Target, a nuclease from Eubacteriales: MEIKDNYTRRAIVVNVVDGDTVDVDIDLGYYMIARHRVRLLRVNSPEKFGETRQAGFAAKEFTTNELLGKEVFLVSKKTDSFKRWLGEIYYNKDGELRNISDELLKSGNAIEYMV

Starting antibody Fv: VH: QVQLQESGPGLVKPSETLSLTCTVSGGSISIYKILWGWIRQPPGKGLEWIGSIYNLQLIKYNPSLKSRVTISVDTSKNQFSLKMNSMTAADTAVYYCARDEEREDDDDDINEDMDFKYWGQGTLVTVSS VL: QSALTQPPSVSGAPGQRVAISCTGSSANIGGGFGVHWYQQLPRTAPKLLIYGNRKRPSGVPDRFSGSQSGTSASLVITGLQPEDEADYFCQSWDVRSDSIVFGTGTKVTVL

A model of the two together, with the target as the first chain:
């Protein structure tokens, strides 16, 4: 028998920084909750400043409407800095399991990006 | 008010190991989600990051120095330390310890803050035979 | 270990405006990480002047301002004062090297 850690944790989205970045409260088990910033894998949303400002706020609003305050599943295996994790976020909507990165791409609120 | 003070030898022979200690006062080294770092500056030159420890758990080093650098923490003494092996003349520099500031991160365009708000006075380390 | 590129020196008369560029890449400044600026007076430790691209810590005069666009950042000093004569360094995170990188440094001379 092989025991595998799939790096999946329950979390609650507590803040949306921009279209591809959120803050979550992660249930670590053992009565521990940790708040961390997560950069979504596979997507890059427009910047909220400069020429892309309007598209950037639209992407943020999209992610906010989909995730803010919801219980989600975070899959994260590594960071890209001291304080930012890279991850996939899955959530239920209308009885279907969705991935926010996929939804951002489908809606045109992000482009494909290899982190 | 948090204060940092470097201590250690001012003179190190080539090939020897440098050991520096940063003593923290006016606050605890065990404070949650704080980045502690070591930075050096050769005389008359720029700043070079050596390495940092985040939340007393996650350590990262400058790739060019990684093979000979170790950062450690002694919570009972409220200190963190730098050890650097195989010193050469090119390692002559002022060595600083530094700490970030815990900030409420409400800036939607900045995904993280890794600035150094608090710095020690610095200690000159000369590598000479 | 990449460095961010800054001009070696800039100068201005009192009251004038000077700007210091900090040029990086998509792996650092262009990657959405904050750009921080430090002022270093002679024989002293660096002092945080700007963090997160444009924010000023308490006590820093509003004649110092920062900005970021694309892979570059800029520090602007308006109303230049004699006490602004110092070295200035930018800083960012670099995801390719997994490290903190500093700029090459700019000496500001007040004429």
């Amino acid at each position: 028998m092989e025991i595998k850690d799939n790096y999946t944790r329950r979390a609650i989205v507590v803040n949306v920084v921009d279209g591809d970045t959120v803050d979550v409260d992660i249930d670590l088990g053992y009565y521990m909750i940790a708040r961390h910033r997560v950069r979504l894998l596979r997507v890059n949303s427009p910047e909220k400043f400069g020429e892309t400002r309007q598209a950037g706020f639209a992407a943020k609003e999209f992610t906010t409407n989909e995730l803010l305050g919801k219980e989600v599943f975070l899959v994260s295996k590594k960071t890209d800095s001291f304080k930012r994790w890279l991850g996939e976020i899955y959530y239920n909507k209308d009885g279907e399991l969705r991935n926010i990165s996929d939804e951002l791409l489908k809606s045109g609120n992000a482009i494909e990006y290899m982190v | 008010q948090v204060q940092l003070q470097e201590s250690g030898p001012g003179l190190v022979k080539p090939s020897e190991t440098l050991s520096l200690t940063c003593t923290v006062s006016g606050g605890s080294i065990s404070i949650y989600k704080i980045l502690w770092g070591w930075i050096r500056q050769p005389p008359g030159k720029g700043l070079e990051w050596i390495g940092s420890i985040y939340n007393l758990q996650l350590i990262k080093y400058n790739p060019s120095l990684k093979s000979r650098v170790t950062i450690s923490v002694d919570t009972s003494k409220n200190q963190f330390s730098l050890k650097m092996n195989s010193m050469t003349a090119a390692d002559t520099a002022v060595y600083y310890c530094a700490r970030d500031e815990e900030r409420e991160d409400d800036d939607d365009d900045i995904n993280e803050d890794m600035d150094f708000k608090y710095w020690g006075q610095g200690t000159l380390v000369t590598v000479s035979s | 270990q990449s460095a961010l590129t800054q001009p070696p020196s800039v100068s201005g008369a009192p009251g004038q405006r000077v700007a210091i560029s900090c040029t990086g890449s998509s792996a650092n400044i262009g990657g959405g990480f904050g750009v921080h600026w430090y002022q270093q007076l002679p024989r002293t430790a660096p002092k945080l002047l700007i963090y997160g691209n444009r924010k000023r810590p308490s006590g820093v005069p509003d004649r110092f301002s920062g900005s970021q666009s694309g892979t570059s950042a800029s520090l602007v000093i308006t109303g230049l004062q004699p006490e602004d004569e110092a070295d200035y360094f930018c800083q960012s995170w670099d995801v390719r090297s997994d490290s903190i990188v500093f700029g090459t440094g700019t000496k500001v001379t007040v004429l």

Binder residues carry H: (heavy) or L: (light) and are numbered sequentially along each chain. Unprefixed residues belong to the target.

The site centers on the target loop from Thr79 to Arg84. At the start, both chains surround Phe82, while the acidic CDR-H3 reaches Lys83, Arg84, Arg37 and Lys48. All structures and binding changes here are computed, not measured. Each variant is compared with the parent, the best design so far.

## Variant 1: H:I110S + L:F33Y

H:Ile110 makes a backbone hydrogen bond to Arg37, and L:Phe33 rests against Arg84. How does affinity compare with both replaced?

Prediction: Higher, and this becomes the parent.

L:Tyr33 packs against Asp80 and hydrogen-bonds to it, while H:Ser110 has no steady partner. Bonds to Thr79, Arg37 and Tyr113 appear elsewhere, and one to Arg35 disappears. The tyrosine hydroxyl plausibly helps, but neither edit is tested alone.

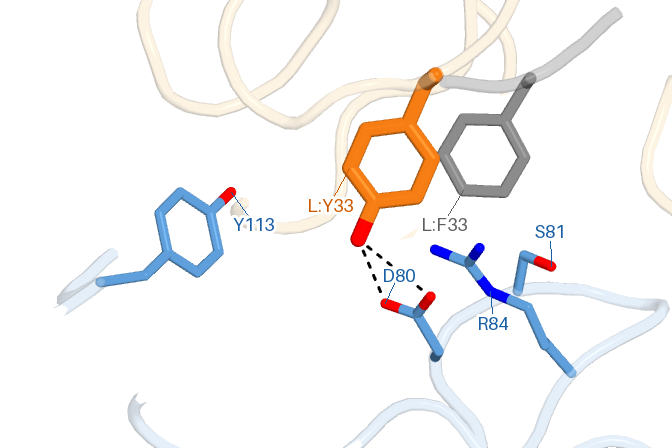
L:F33Y with Asp80, Ser81, Arg84 and Tyr113, showing the old side chain in gray, the new in orange and the target in blue. In every panel, a dashed line is a polar contact in that particular model; a bond that most other predictions lack is treated as absent in the text.

## Variant 2: H:L58R

H:Leu58, in CDR-H2, packs against Phe82. True or false: arginine here costs some binding.

Prediction: True, binding is lost.

H:Arg58 still touches Phe82 and bonds to Thr79, but H:Lys60 loses its own Thr79 bond. The edit seems merely to trade polar contacts while giving up leucine's hydrophobic fit.

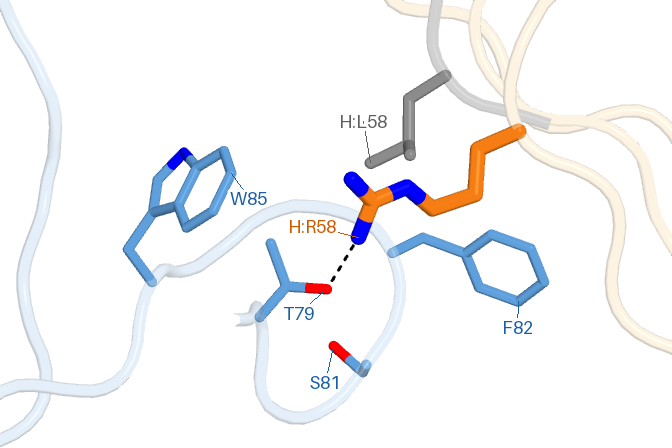
H:L58R with Thr79, Phe82 and Trp85.

## Variant 3: H:D109R + H:M114D

In CDR-H3, H:Asp109 grazes Val17 and Arg37, and H:Met114 lies against Ser81 and Phe82. Does this pair weaken or strengthen binding?

Prediction: It strengthens binding and is carried forward.

H:Arg109 makes a backbone bond to Arg37, despite their like charges. H:Asp114 has no lasting contact, and L:Trp93 gains packing on Asp80. The loop may settle better, though the contacts don't show which edit matters.

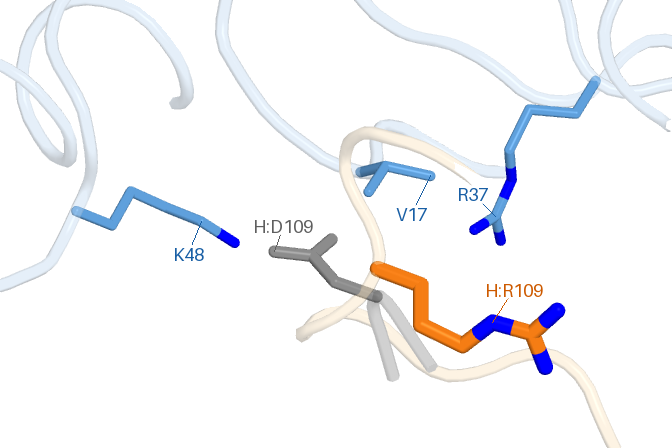
H:D109R with Val17, Arg37 and Lys48.

## Variant 4: H:S110G + L:I100L

H:Ser110 now hydrogen-bonds to Asp18 and Arg84, while L:Ile100 just brushes Phe82. Is the binder worse after these edits?

Prediction: No, it binds about the same, so the parent stays.

Neither new residue keeps a steady contact, and L:Val95 picks up Tyr113. The serine's bonds appear dispensable.

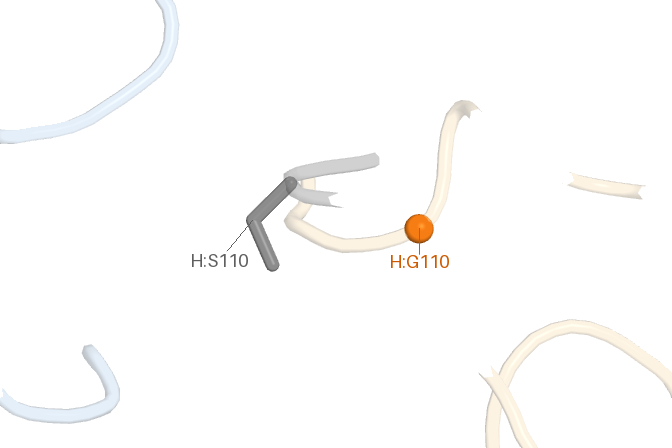
H:S110G, with the old binder laid onto the new pose and no target residue close enough to draw.

## Variant 5: H:L58R + L:V95T

H:Leu58 touches Phe82, and L:Val95, in CDR-L3, touches Val115. Is this variant worse at binding than the parent?

Prediction: Yes, it is worse.

H:Arg58 contacts Thr79, Phe82 and Trp85, and L:Thr95 adds a bond to Asp80. H:Arg109 forms salt bridges with Asp18 and Asp20 but nears Arg39, and H:Ser110 loses Asp18. Given variant 2, H:Arg58 is the likelier cause.

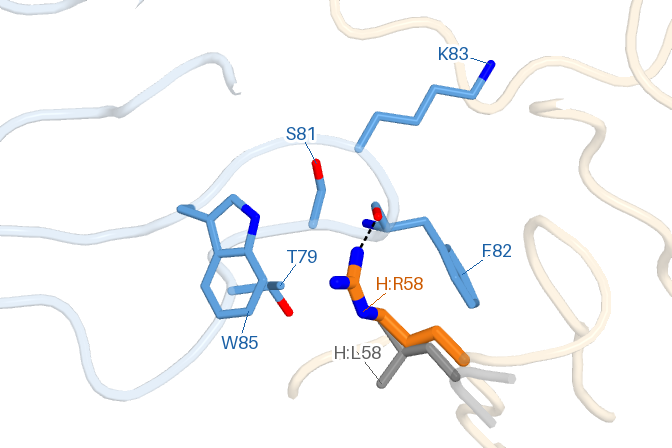
H:L58R with Thr79, Phe82, Lys83 and Trp85.

## Variant 6: L:Y33R

L:Tyr33, in CDR-L1, packs against Asp80 and bonds to it. Does arginine compromise binding?

Prediction: No, it matches the parent, which is kept.

L:Arg33 forms a salt bridge with Asp80 and a hydrogen bond with Tyr113. Repulsion from nearby Arg39 and Arg84 probably cancels the benefit.

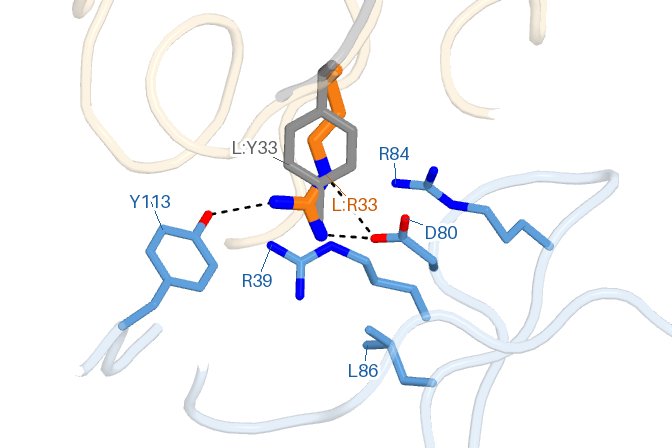
L:Y33R with Arg39, Asp80, Arg84 and Tyr113.

## Variant 7: H:K33M

H:Lys33, in CDR-H1, only skims Lys83. Imagine methionine in its place: how does affinity compare?

Prediction: Far lower.

H:Met33 packs against Arg35 and the pose shifts. Bonds to Arg37, Asp18 and Tyr113 vanish, while others form with Lys83 and Arg84. A hydrophobic side chain here may draw the binder into a poorer orientation.

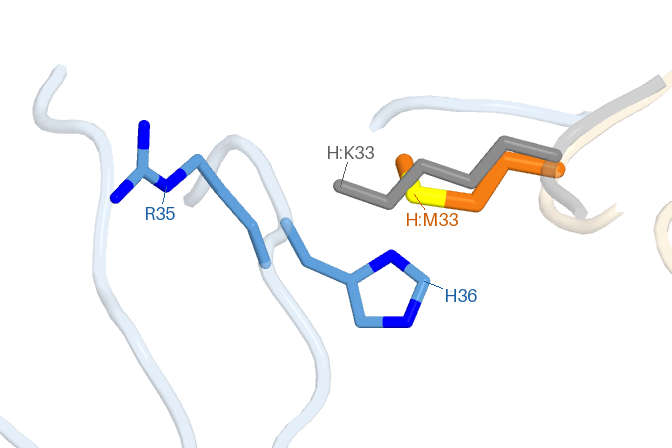
H:K33M with Arg35 and His36, the old binder laid onto the new pose.

## Variant 8: H:R109Q

H:Arg109 bonds to Arg37 through the backbone, with their positive charges close together. True or false: glutamine costs some binding.

Prediction: False; it gains binding and becomes the parent.

H:Gln109 keeps the backbone bond without the repulsion, which likely explains the gain. H:Asp107 also reaches Asn15, though it comes near the like-charged Asp23.

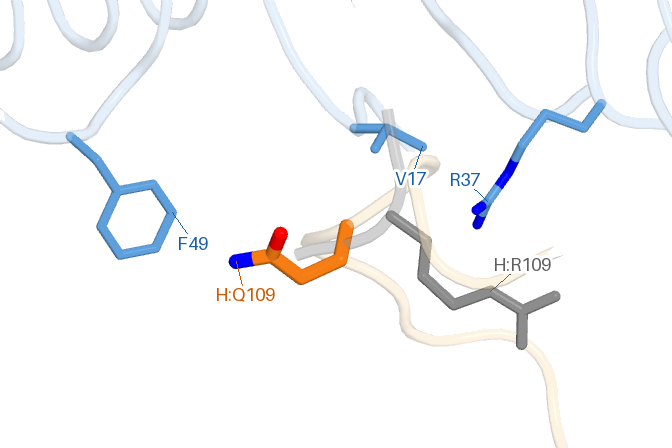
H:R109Q with Val17, Arg37 and Phe49.

## Variant 9: H:L35I

H:Leu35, in CDR-H1, lines the pocket around Phe82. Does isoleucine weaken or strengthen binding?

Prediction: Neither; it holds steady, and leucine stays.

H:Ile35 touches both Phe82 and Lys83, and backbone bonds to Lys83 and Arg84 appear elsewhere. A hydrophobic residue of equal size seems to serve equally well.

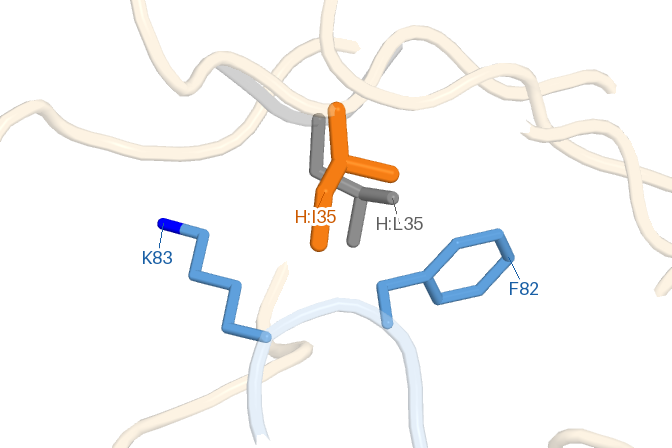
H:L35I with Phe82 and Lys83.

## Variant 10: H:S52L

H:Ser52, in CDR-H2, also sits against Phe82. Is the binder worse with leucine there?

Prediction: Yes, it binds far worse.

No reliable pose emerges, so there are no new contacts to read. Leucine probably fills space that the Phe82 ring needs.

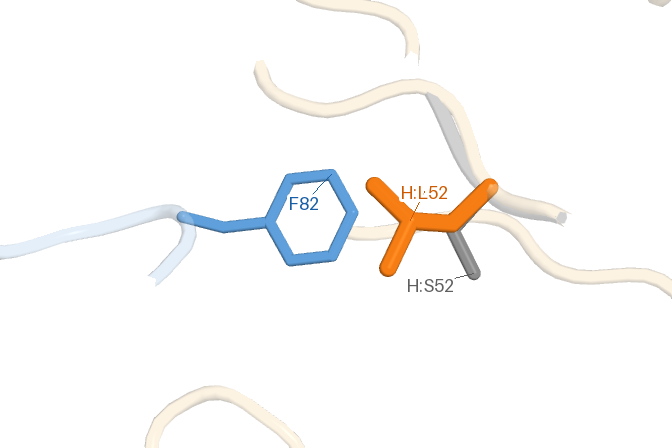
H:S52L with Phe82, the variant laid onto the earlier design's pose.

## Variant 11: H:L58V + L:R96D

H:Leu58 rests on Phe82, and L:Arg96 makes marginal contact with Val115. Is this variant worse at binding?

Prediction: Yes, it is worse.

H:Val58 still meets Phe82, while L:Asp96 has no steady partner. The shorter valine may cover the ring less well, but the charge reversal could also be responsible.

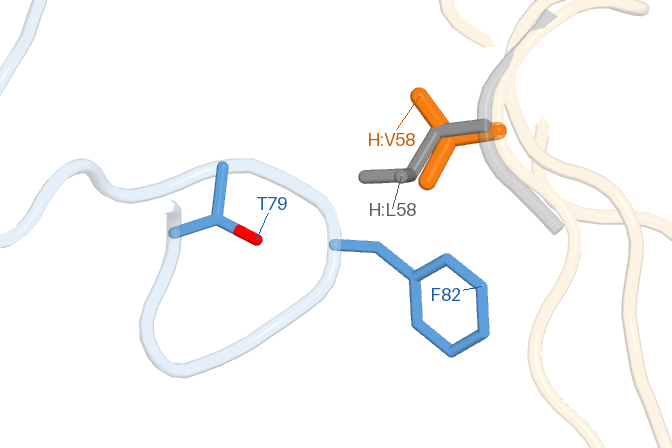
H:L58V with Thr79 and Phe82.

## Variant 12: H:K33D + L:W93T

H:Lys33 grazes Lys83. L:Trp93 lies across Asp80, Ser81 and Phe82, bonding to the Asp80 backbone. Do these edits compromise binding?

Prediction: No, the variant matches the parent, which stays.

L:Thr93 hardly reaches the loop, but H:Asp114 and L:Ile100 now pack against Phe82, and H:Asp33 makes a backbone bond to Lys83. These may compensate for the missing tryptophan. The result also suggests that variant 7 suffers from more than a lost positive charge.

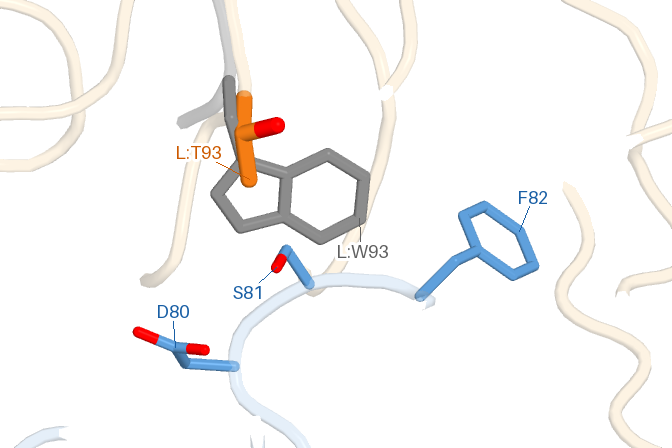
L:W93T with Asp80, Ser81 and Phe82.

## Variant 13: H:Y54F

H:Tyr54, in CDR-H2, packs against Phe82 and Lys83. Picture it without its hydroxyl: how does affinity compare?

Prediction: Roughly unchanged, and tyrosine is kept.

H:Phe54 makes the same contacts, so the ring appears to do the work.

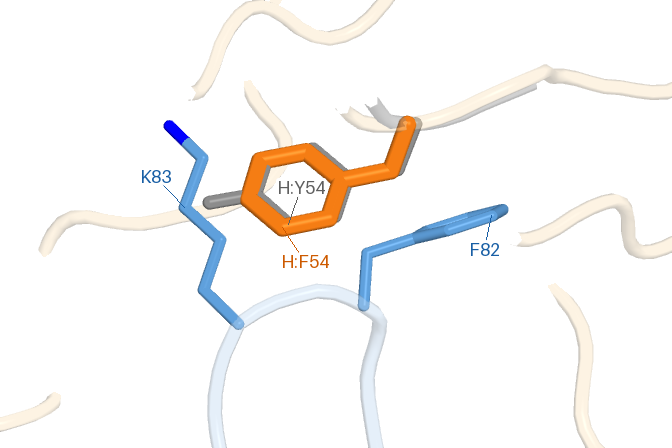
H:Y54F with Phe82 and Lys83.

## Variant 14: L:G31W + L:W93L

L:Gly31 makes a backbone bond to Arg39, and L:Trp93 spans Asp80 to Phe82. True or false: these edits cost binding.

Prediction: True, and the loss is large.

L:Trp31 packs against Arg39, Tyr113 and Val115 but lacks the backbone bond, and L:Leu93 touches only Ser81. Since variant 12 tolerates losing L:Trp93, bulk at L:31 is the stronger suspect, though neither edit is isolated.

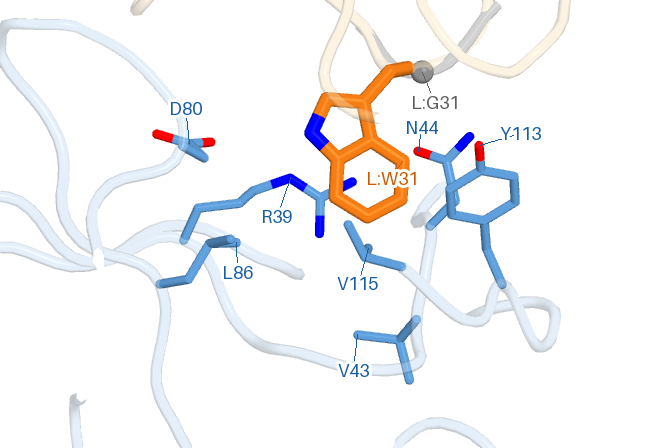
L:G31W with Arg39, Asn44, Tyr113 and Val115.

## Variant 15: L:G31I + L:G32A

Beside the L:Gly31 bond to Arg39, L:Gly32 brushes Glu47. Does adding side chains to both weaken or strengthen binding?

Prediction: It weakens binding greatly.

L:Ile31 packs against Tyr113 and the Arg39 bond is again gone. L:Ala32 only skims Arg39, Glu47 and Arg84. CDR-L1 probably needs glycine's small size or flexibility to lie close to the target.

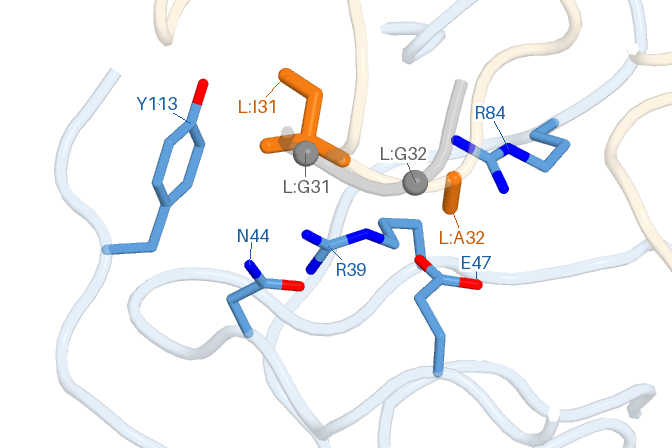
L:G31I + L:G32A with Arg39, Glu47, Arg84 and Tyr113.

## What this target wants

The best design overall is variant 8, predicted to bind far better than the start. It carries H:D109Q + H:I110S + H:M114D + L:F33Y.

Final sequence: VH: QVQLQESGPGLVKPSETLSLTCTVSGGSISIYKILWGWIRQPPGKGLEWIGSIYNLQLIKYNPSLKSRVTISVDTSKNQFSLKMNSMTAADTAVYYCARDEEREDDDDQSNEDDDFKYWGQGTLVTVSS VL: QSALTQPPSVSGAPGQRVAISCTGSSANIGGGYGVHWYQQLPRTAPKLLIYGNRKRPSGVPDRFSGSQSGTSASLVITGLQPEDEADYFCQSWDVRSDSIVFGTGTKVTVL

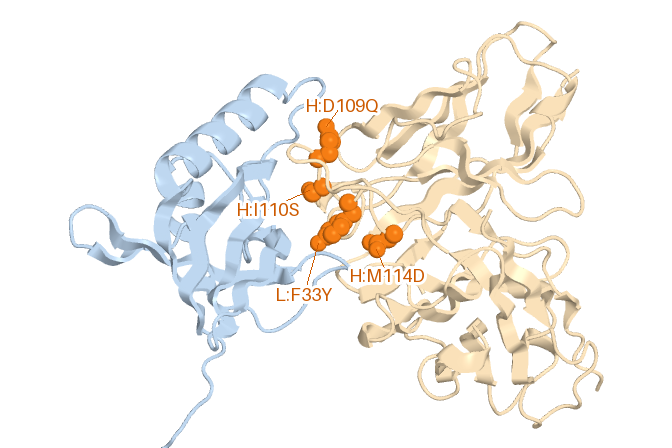
The whole final complex, with the target in pale blue, the binder in pale orange and side chains that differ from the start as orange spheres.

The predictions favor a snug pocket for Phe82, built from H:Leu35, H:Trp49, H:Ser52, H:Tyr54, H:Leu58, H:Lys60 and L:Trp93. They favor a small residue at H:52 and leucine at H:58, while accepting isoleucine at H:35 and phenylalanine at H:54. L:Trp93 appears replaceable, at least alongside H:K33D.

Around the pocket, the modelled interface is mostly polar. Asp80 suits a hydrogen-bond donor at L:33, either tyrosine or arginine, and Lys83 pairs with H:Asp100. Arg37 and Arg39 are held by backbone bonds, with neutral glutamine preferred to arginine at H:109 and glycines favored at L:31 and L:32.

The predictions argue against bulk at H:52 or in that glycine stretch, arginine at H:58 and methionine at H:33. Extra contacts do not rescue variants that seem to disturb the pocket or those backbone bonds.